# Nanobody substitutions against a Streptomyces peptide carrier protein

The target is a peptide carrier protein from Streptomyces.

Target sequence: MSVPASVPASVPSAGPAAAQHTEHSVESLSGWLADRIALYLKRSPAEIVPSVPLAEYGLDSVAALSLCGDIEEDFDLVLEPTVAWDYPTVDALAGHLVEELRALARDAR

Starting nanobody, numbered sequentially rather than by an antibody scheme: QLQLVESGGGLVQAGGSMRLSCAASRNLGNVRMGWHRQAPGKQRELVAKIYFILQNYADSVKGRFTISRDNTKNTVYLQMNSLKVEDTAVYYCAANLSRSGETYWGQGTQVTVSS

The predicted pose of the binder on its target:
């Protein structure tokens, strides 16, 4: 008989305040990304599932480059040209961007 | 090109409240912006900064001051509550554009807290 499926490890929680700020920031940025992507695709933001690869929605390379440019402009970031390939879902991209924002927020400048 | 204009300063009694506004001449999106202050004979010091939804405060104002942003008005606010005489200073708005390496400053607005 088949071996029982292993239960995925739950995501570890940081301390209450730090974990809540991180989760809130990822949620907020995911919403911003979904709104932007929906605009390019001429769809409702509700149609954008954060775990589905953007290529499955038909987001072409021109739109992906435009999205990266919008992120760089709106958040004053410099992104690696591979970022949409490296983080190909809204969830993955939002998580990466939050880390970038937090690093810059800690910069003394 | 970019202009920042502070408003809302004036005279207030200790324990009072006041809100400062910083209007930007163009849409800045979610870039780093902040408030600094300079008391007479003192160096300019950071009061509060905002980047997207991330906020940071100087220890001396934490719990009393709140920074916020309204991108529909291209404006950043500083809500100042429980004001103390030591909060008396000229308050300056700043925008930090790290991609260009530029920092823009407003001309400042005077806040005077009387006892």
């Amino acid at each position: 008989m088949s071996v029982p499926a292993s239960v995925p490890a739950s995501v570890p929680s940081a301390g209450p305040a730090a974990a809540q700020h991180t989760e809130h920031s990822v949620e907020s940025l995911s919403g911003w990304l979904a709104d932007r992507i929906a605009l390019y695709l001429k769809r409702s933001p509700a149609e954008i599932v954060p775990s589905v690869p953007l290529a499955e929605y038909g987001l072409d390379s021109v739109a992906a480059l435009s999205l990266c440019g919008d992120i760089e402009e709106d958040f004053d970031l410099v992104l690696e040209p591979t970022v949409a390939w490296d983080y190909p879902t809204v969830d993955a991209l939002a998580g990466h961007l939050v880390e970038e924002l937090r690093a810059l927020a800690r910069d003394a400048r | 090109q970019l202009q920042l204009v502070e408003s809302g300063g004036g005279l207030v009694q200790a324990g009072g409240s006041m809100r400062l506004s910083c209007a930007a001449s163009r849409n800045l999106g979610n870039v780093r912006m902040g408030w600094h202050r300079q008391a007479p004979g003192k160096q300019r010091e950071l009061v509060a900064k905002i980047y997207f939804i991330l906020q940071n405060y100087a220890d001396s104002v934490k719990g009393r001051f709140t920074i916020s942003r309204d991108n529909t008005k291209n404006t950043v606010y500083l809500q100042m509550n429980s004001l103390k005489v030591e909060d008396t200073a000229v308050y300056y708005c700043a925008a930090n554009l790290s991609r260009s390496g530029e920092t823009y400053w407003g001309q400042g607005t005077q806040v005077t807290v009387s006892s």

All structures and outcomes here are computed, not measured, so real binding may differ.

## Candidate 1: S98→L

Predicted affinity for the S98→L variant drops sharply. In CDR3, S98 hydrogen-bonds to target D76 through both its backbone and its hydroxyl. Leucine has no hydroxyl, which may matter here, but the variant cannot be placed reliably enough to tell. The starting nanobody remains the working design.

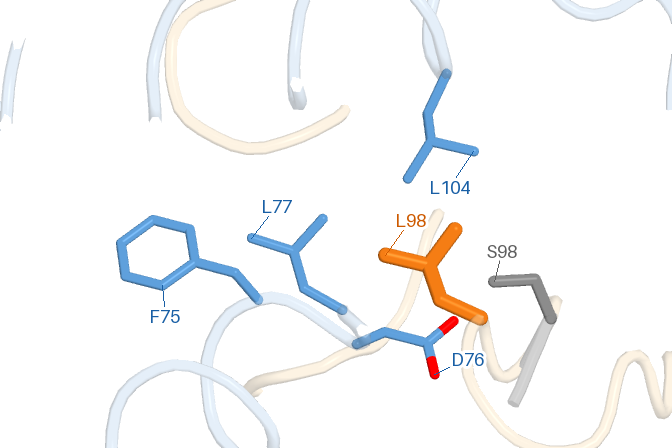
S98→L laid onto the earlier pose, with the old side chain gray, the new one orange, and target F75, D76, L77 and L104 blue. Only one of the repeated predictions is pictured each time, with dashes for its possible hydrogen bonds; the text counts only contacts that most of the models share.

## Candidate 2: Y51→I + L54→I

After Y51→I + L54→I, the nanobody is predicted to bind tighter. In CDR2, I51 gives up tyrosine's contact with target F75, including a hydrogen bond to its backbone, but still rests against L101, L104 and A105. Binder I54 keeps target L101 and R102 and also reaches V98.

Nearby, binder K49 trades its hydrogen bond to target A105 for close packing, and binder N56 settles against the same alanine. Compact aliphatic side chains may suit this largely nonpolar helix face, though neither substitution can be credited alone. Both enter the working design.

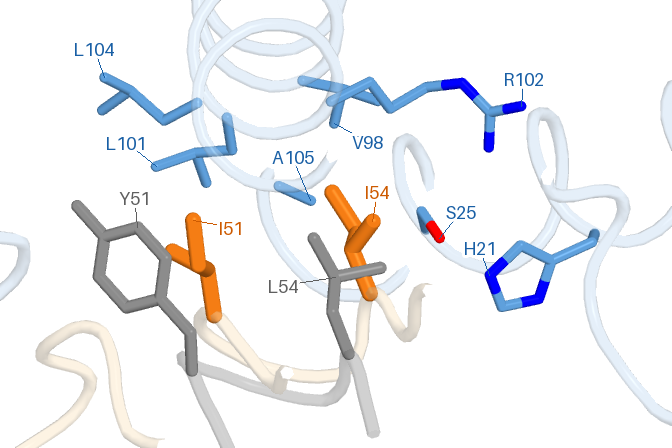
Y51→I + L54→I beside target V98, L101, R102, L104 and A105.

## Candidate 3: N30→R + N56→D

The expected outcome of N30→R + N56→D is a large loss of binding. N30 in CDR1 hydrogen-bonds to target D74 and touches F75, while N56 in CDR2 hydrogen-bonds to the backbone of target A105. Arginine is much longer than asparagine, and aspartate lacks its amide donor. Either could be responsible, and no dependable pose emerges, so neither is kept.

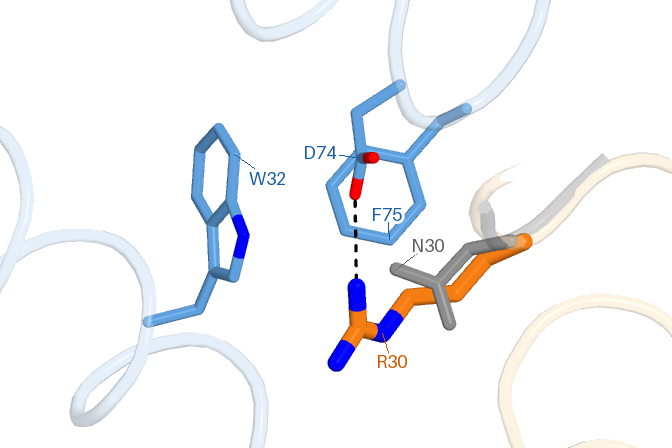
N30→R beside target W32, D74 and F75.

## Candidate 4: N30→L + R99→H

Versus the working design, the N30→L + R99→H variant is predicted to be a far weaker binder. Leucine cannot make N30's side-chain hydrogen bond to target D74. In CDR3, R99 lies along target E72, D76 and L77 and hydrogen-bonds to the E72 backbone, a reach histidine may lack. The new pose is uncertain, and the pair is dropped.

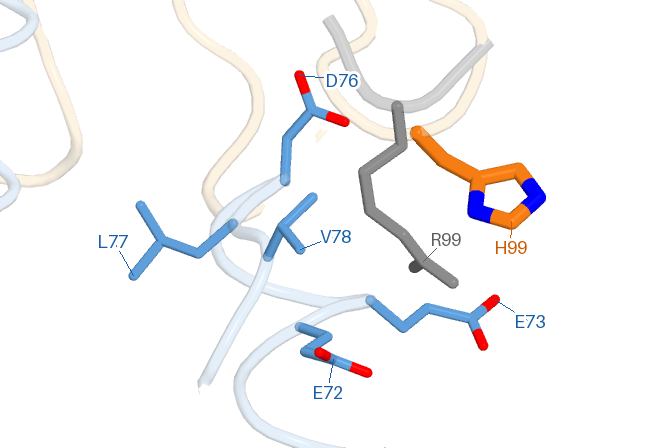
R99→H overlaid on the earlier pose, near target E72, D76 and L77.

## Candidate 5: I53→L

Predicted affinity for the I53→L variant goes down. I53 in CDR2 sits against target helix residues H24 and S25, whereas L53 loses that packing and makes a backbone hydrogen bond to target H21. The side chains are isomers, so the position of the branch seems to matter. I53 stays.

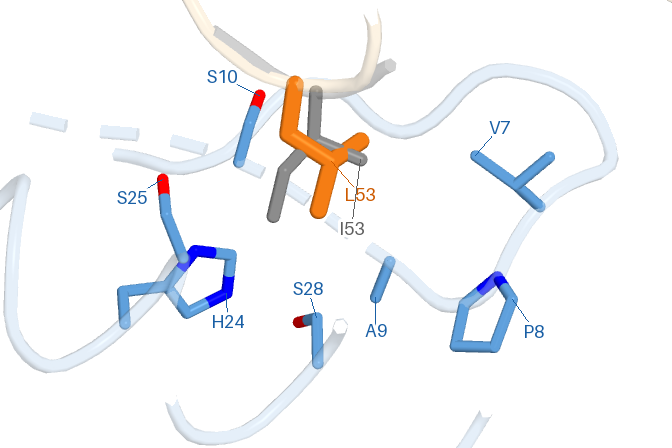
I53→L near target H24, S25 and S28.

## Candidate 6: F52→V

After F52→V, the nanobody is expected to bind much more loosely. This CDR2 ring nestles among target S28, L29, F75 and L101, where separate helical segments meet. Valine is hydrophobic too, but presumably too small to span them, and no convincing complex is predicted. F52 stays.

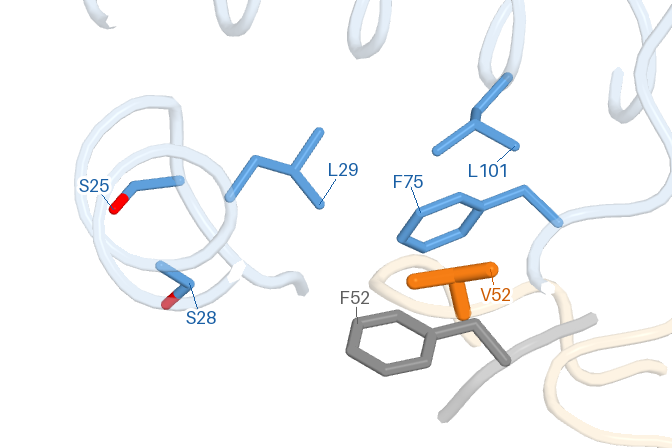
F52→V among target S28, L29, F75 and L101.

## Candidate 7: F52→P + R99→N

The computed outcome of F52→P + R99→N is a severe loss of binding. Proline removes the ring that meets target F75 and L101 and restricts the CDR2 backbone. Asparagine is probably too short to follow R99's path toward target E72. With no trustworthy pose, the damage cannot be apportioned, and both are discarded.

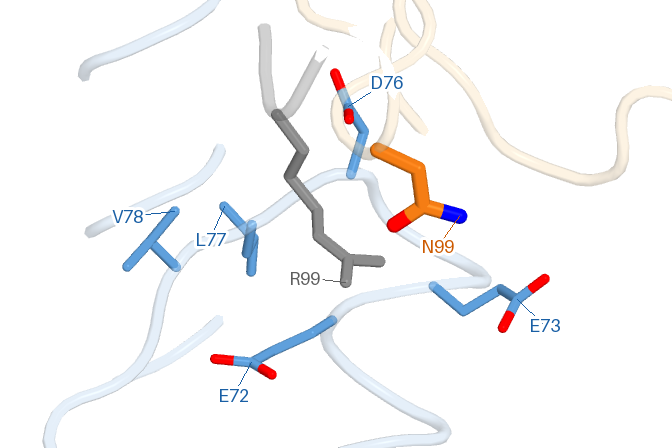
R99→N superimposed on the earlier pose, beside target E72, D76 and L77.

## Candidate 8: S98→L

Versus the working design, the S98→L variant is expected to be a far stronger binder. L98 keeps the backbone hydrogen bond to target D76 and adds nonpolar contact with target L104, so it is carried forward.

The same substitution fares badly in candidate 1, and the backgrounds differ only by Y51→I + L54→I. In this one, serine's hydroxyl no longer bonds to target D76, so there may be less to lose. Binder position 51 also touches target L104, and isoleucine may leave room there that tyrosine does not.

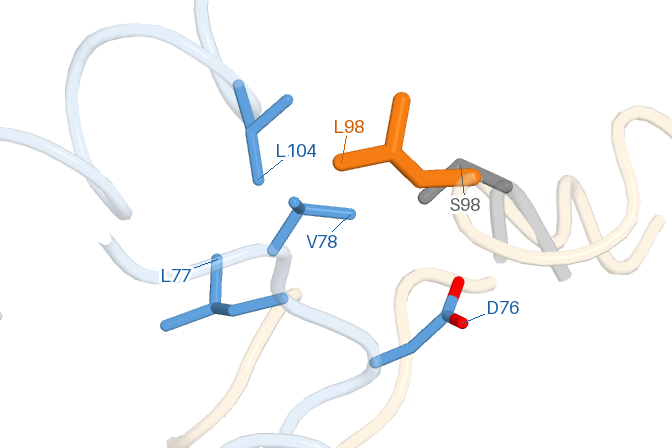
S98→L beside target D76, L77, V78 and L104.

## Candidate 9: N30→R

Predicted affinity for the N30→R variant falls steeply. R30 keeps the backbone pairing with target D74 and the contact with F75, and replaces the side-chain hydrogen bond to D74 with a salt bridge. However, binder R99 loses its hydrogen bond to target E72. The longer side chain may unsettle the neighboring loop, although the contacts hardly explain so large a drop. N30 stays.

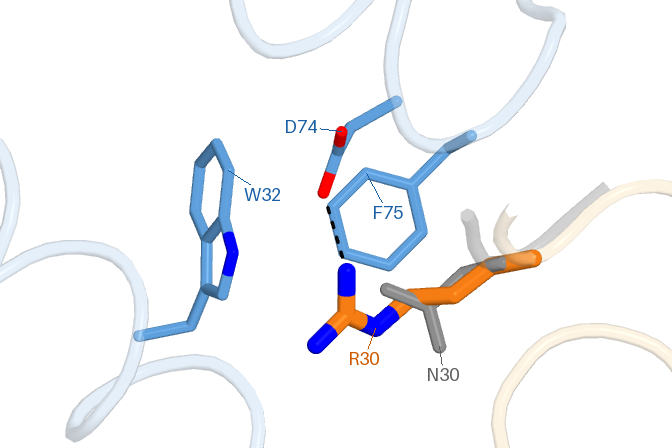
N30→R with target W32, D74 and F75.

## Candidate 10: I51→W

After I51→W, the nanobody is predicted to bind more loosely. Like the original tyrosine, W51 hydrogen-bonds to the backbone of target F75. It gains contact with target L77 but loses A105. Binder N56 also stops packing against that alanine, while binder K49 trades a hydrogen bond to the target D107 backbone for one to A105. A bulky ring seems to cost more in fit than its hydrogen bond returns. I51 stays.

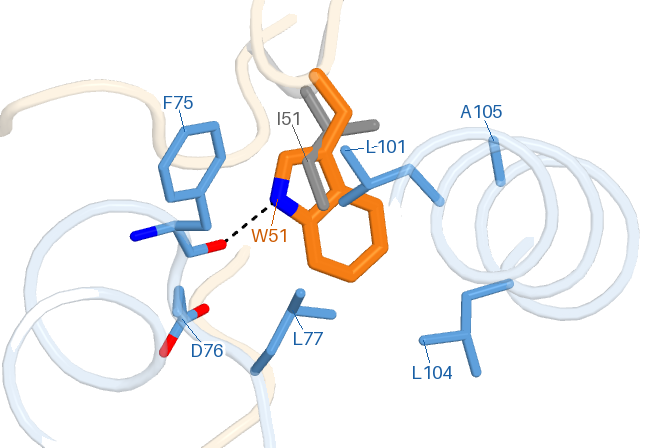
I51→W near target F75, L77, L101, L104 and A105.

## Candidate 11: I54→V + R99→V

The modelled outcome of I54→V + R99→V is a major loss of binding. In the working design, I54 touches target S25, L101 and R102, and valine offers less surface for this. At binder position 99, valine removes both length and positive charge beside acidic target E72 and D76. Either may contribute, but the binding mode is unresolved. Neither is kept.

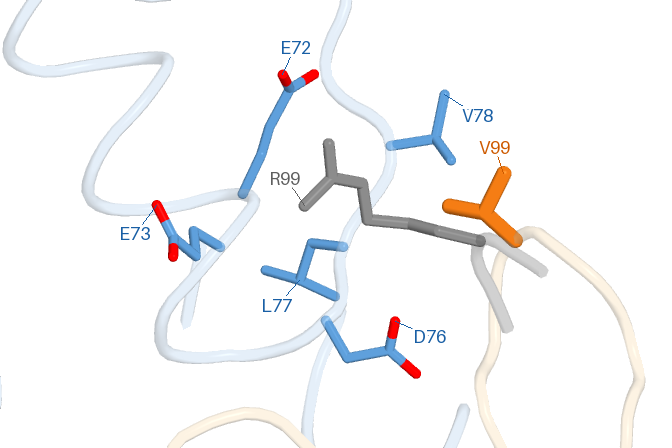
R99→V placed on the earlier pose, near target E72, D76 and L77.

## Candidate 12: V31→M

Versus the working design, the V31→M variant is predicted to be the stronger binder. V31 in CDR1 leans on target D76, whereas M31 forms a backbone-to-backbone hydrogen bond with target D74. Binder K49 gains a hydrogen bond to the target L104 backbone, though binder R32 now lies near the like charge of target R109. Methionine's side chain makes neither new bond, so the benefit may come from how the loop sits. M31 joins the working design.

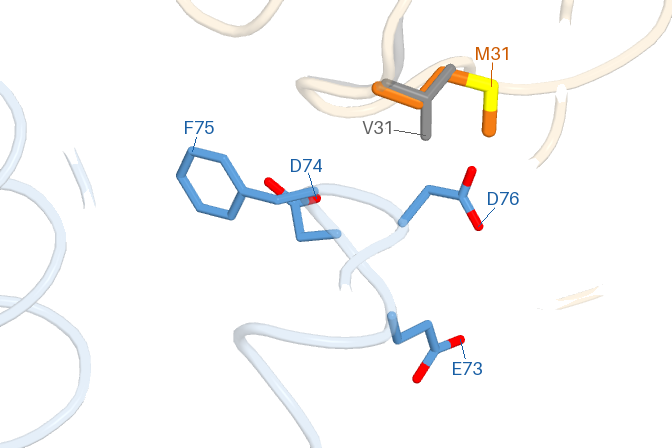
V31→M beside target E73, D74, F75 and D76.

## Candidate 13: L98→M

Predicted affinity for the L98→M variant stays about the same. M98 preserves the backbone hydrogen bond to target D76 and the contact with L104, and its extra packing against D76 brings no clear benefit. Either hydrophobic side chain appears adequate, and the working design retains leucine.

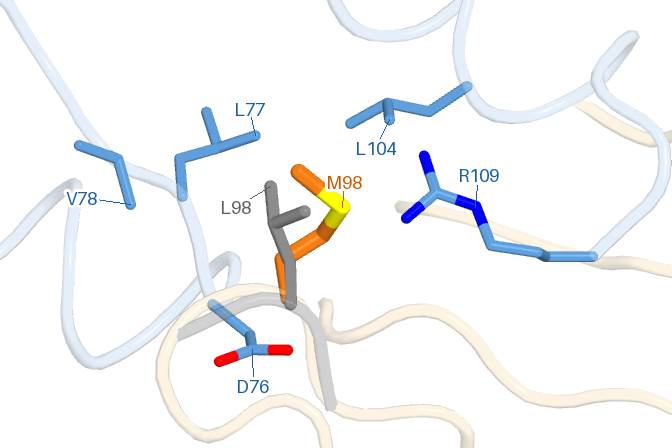
L98→M near target D76, V78 and L104.

## Candidate 14: R32→P + N96→D

After R32→P + N96→D, the nanobody is expected to bind less tightly. R32 in CDR1 hydrogen-bonds to the target L104 backbone and forms a salt bridge with D107, while P32 merely rests against target D76. In CDR3, N96 only grazes target D76 and R109, and D96 gains a salt bridge with R109.

Binder L98 also shifts from target L104 to V78, and binder L46 meets target A108. The new contacts apparently fail to repay those lost around the end of the target helix, so the pair is dropped.

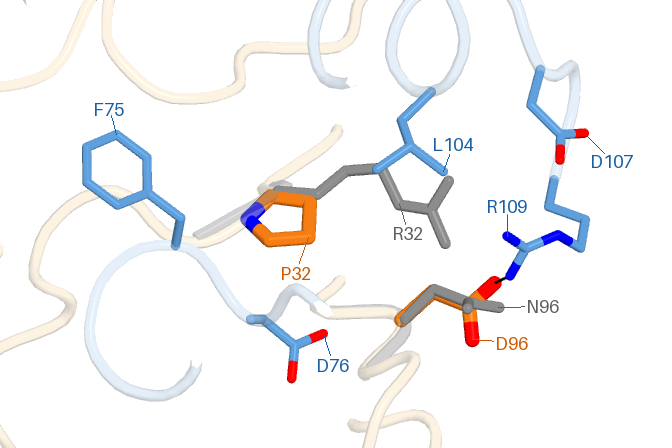
R32→P + N96→D with target D76, L104, D107 and R109.

## Candidate 15: M31→D + I54→Y

The predicted outcome of M31→D + I54→Y is a heavy loss of binding. M31 pairs its backbone with target D74, so aspartate would bring negative charge to an acidic stretch. Tyrosine may crowd I54's place against target S25, L101 and R102. No reliable pose is available to test either idea, and neither substitution is kept.

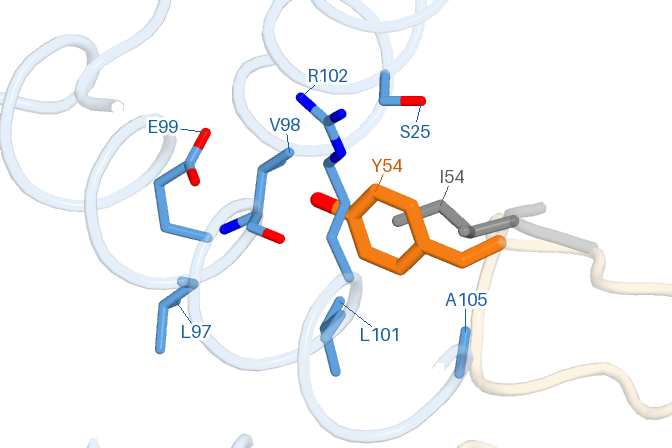
I54→Y overlaid on the earlier pose, near target S25, L101 and R102.

## Candidate 16: L97→Y

Versus the working design, the L97→Y variant is expected to be a much weaker binder. The nanobody's L97, in CDR3, lies against target D76, which binder L98 and R99 hold through backbone hydrogen bonds. A bulky ring could disrupt that arrangement, though the complex is too uncertain to show it. Leucine stays.

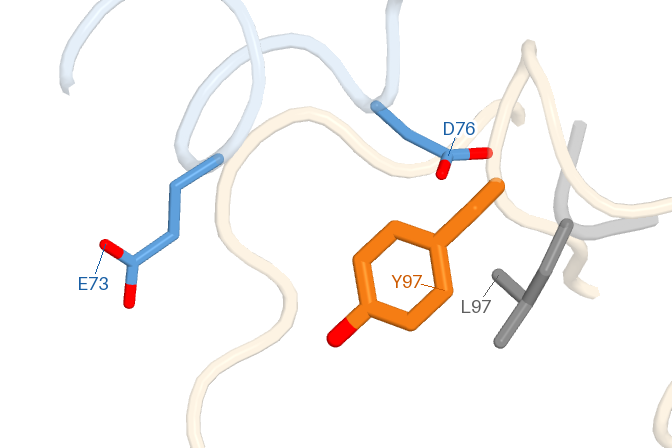
Binder L97→Y laid onto the earlier pose, beside target E73 and D76.

## What the target wants from a binder

The best design is candidate 12, carrying V31→M + Y51→I + L54→I + S98→L. It is predicted to bind far better than the starting nanobody, with a confidently modelled interface.

Final sequence: QLQLVESGGGLVQAGGSMRLSCAASRNLGNMRMGWHRQAPGKQRELVAKIIFIIQNYADSVKGRFTISRDNTKNTVYLQMNSLKVEDTAVYYCAANLLRSGETYWGQGTQVTVSS

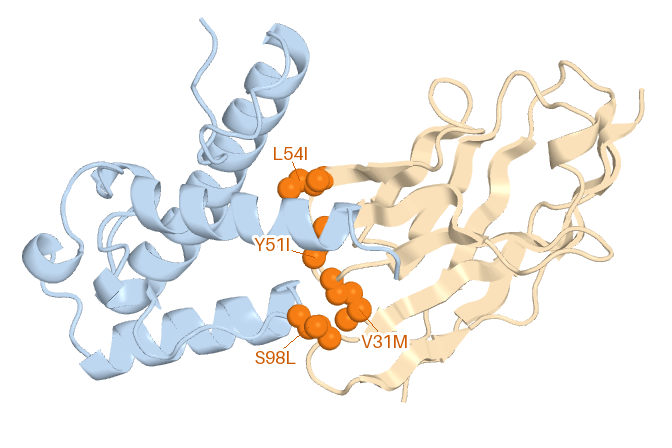
The final complex, with the target pale blue, the binder pale orange and the side chains that differ from the start as orange spheres.

Against the target's helices, the predictions favor closely fitted hydrophobic side chains. That means phenylalanine at binder position 52, isoleucines at 51, 53 and 54, and, with that CDR2 in place, leucine or methionine at 98 reaching target L104.

Along the acidic target stretch from E72 to D76, they favor backbone hydrogen bonds from binder positions 30, 31, 98 and 99, with a small amide at 30 and methionine at 31. Binder R99 is worth retaining, although it is only ever replaced alongside another substitution. Binder R32, K49 and N56 supply polar contacts around target L104 to R109.

The predictions disfavor shrinking binder F52, moving the branch at 53, and placing bulky rings at 51 or 97. They also disfavor arginine at 30, where a new salt bridge comes with much weaker expected binding.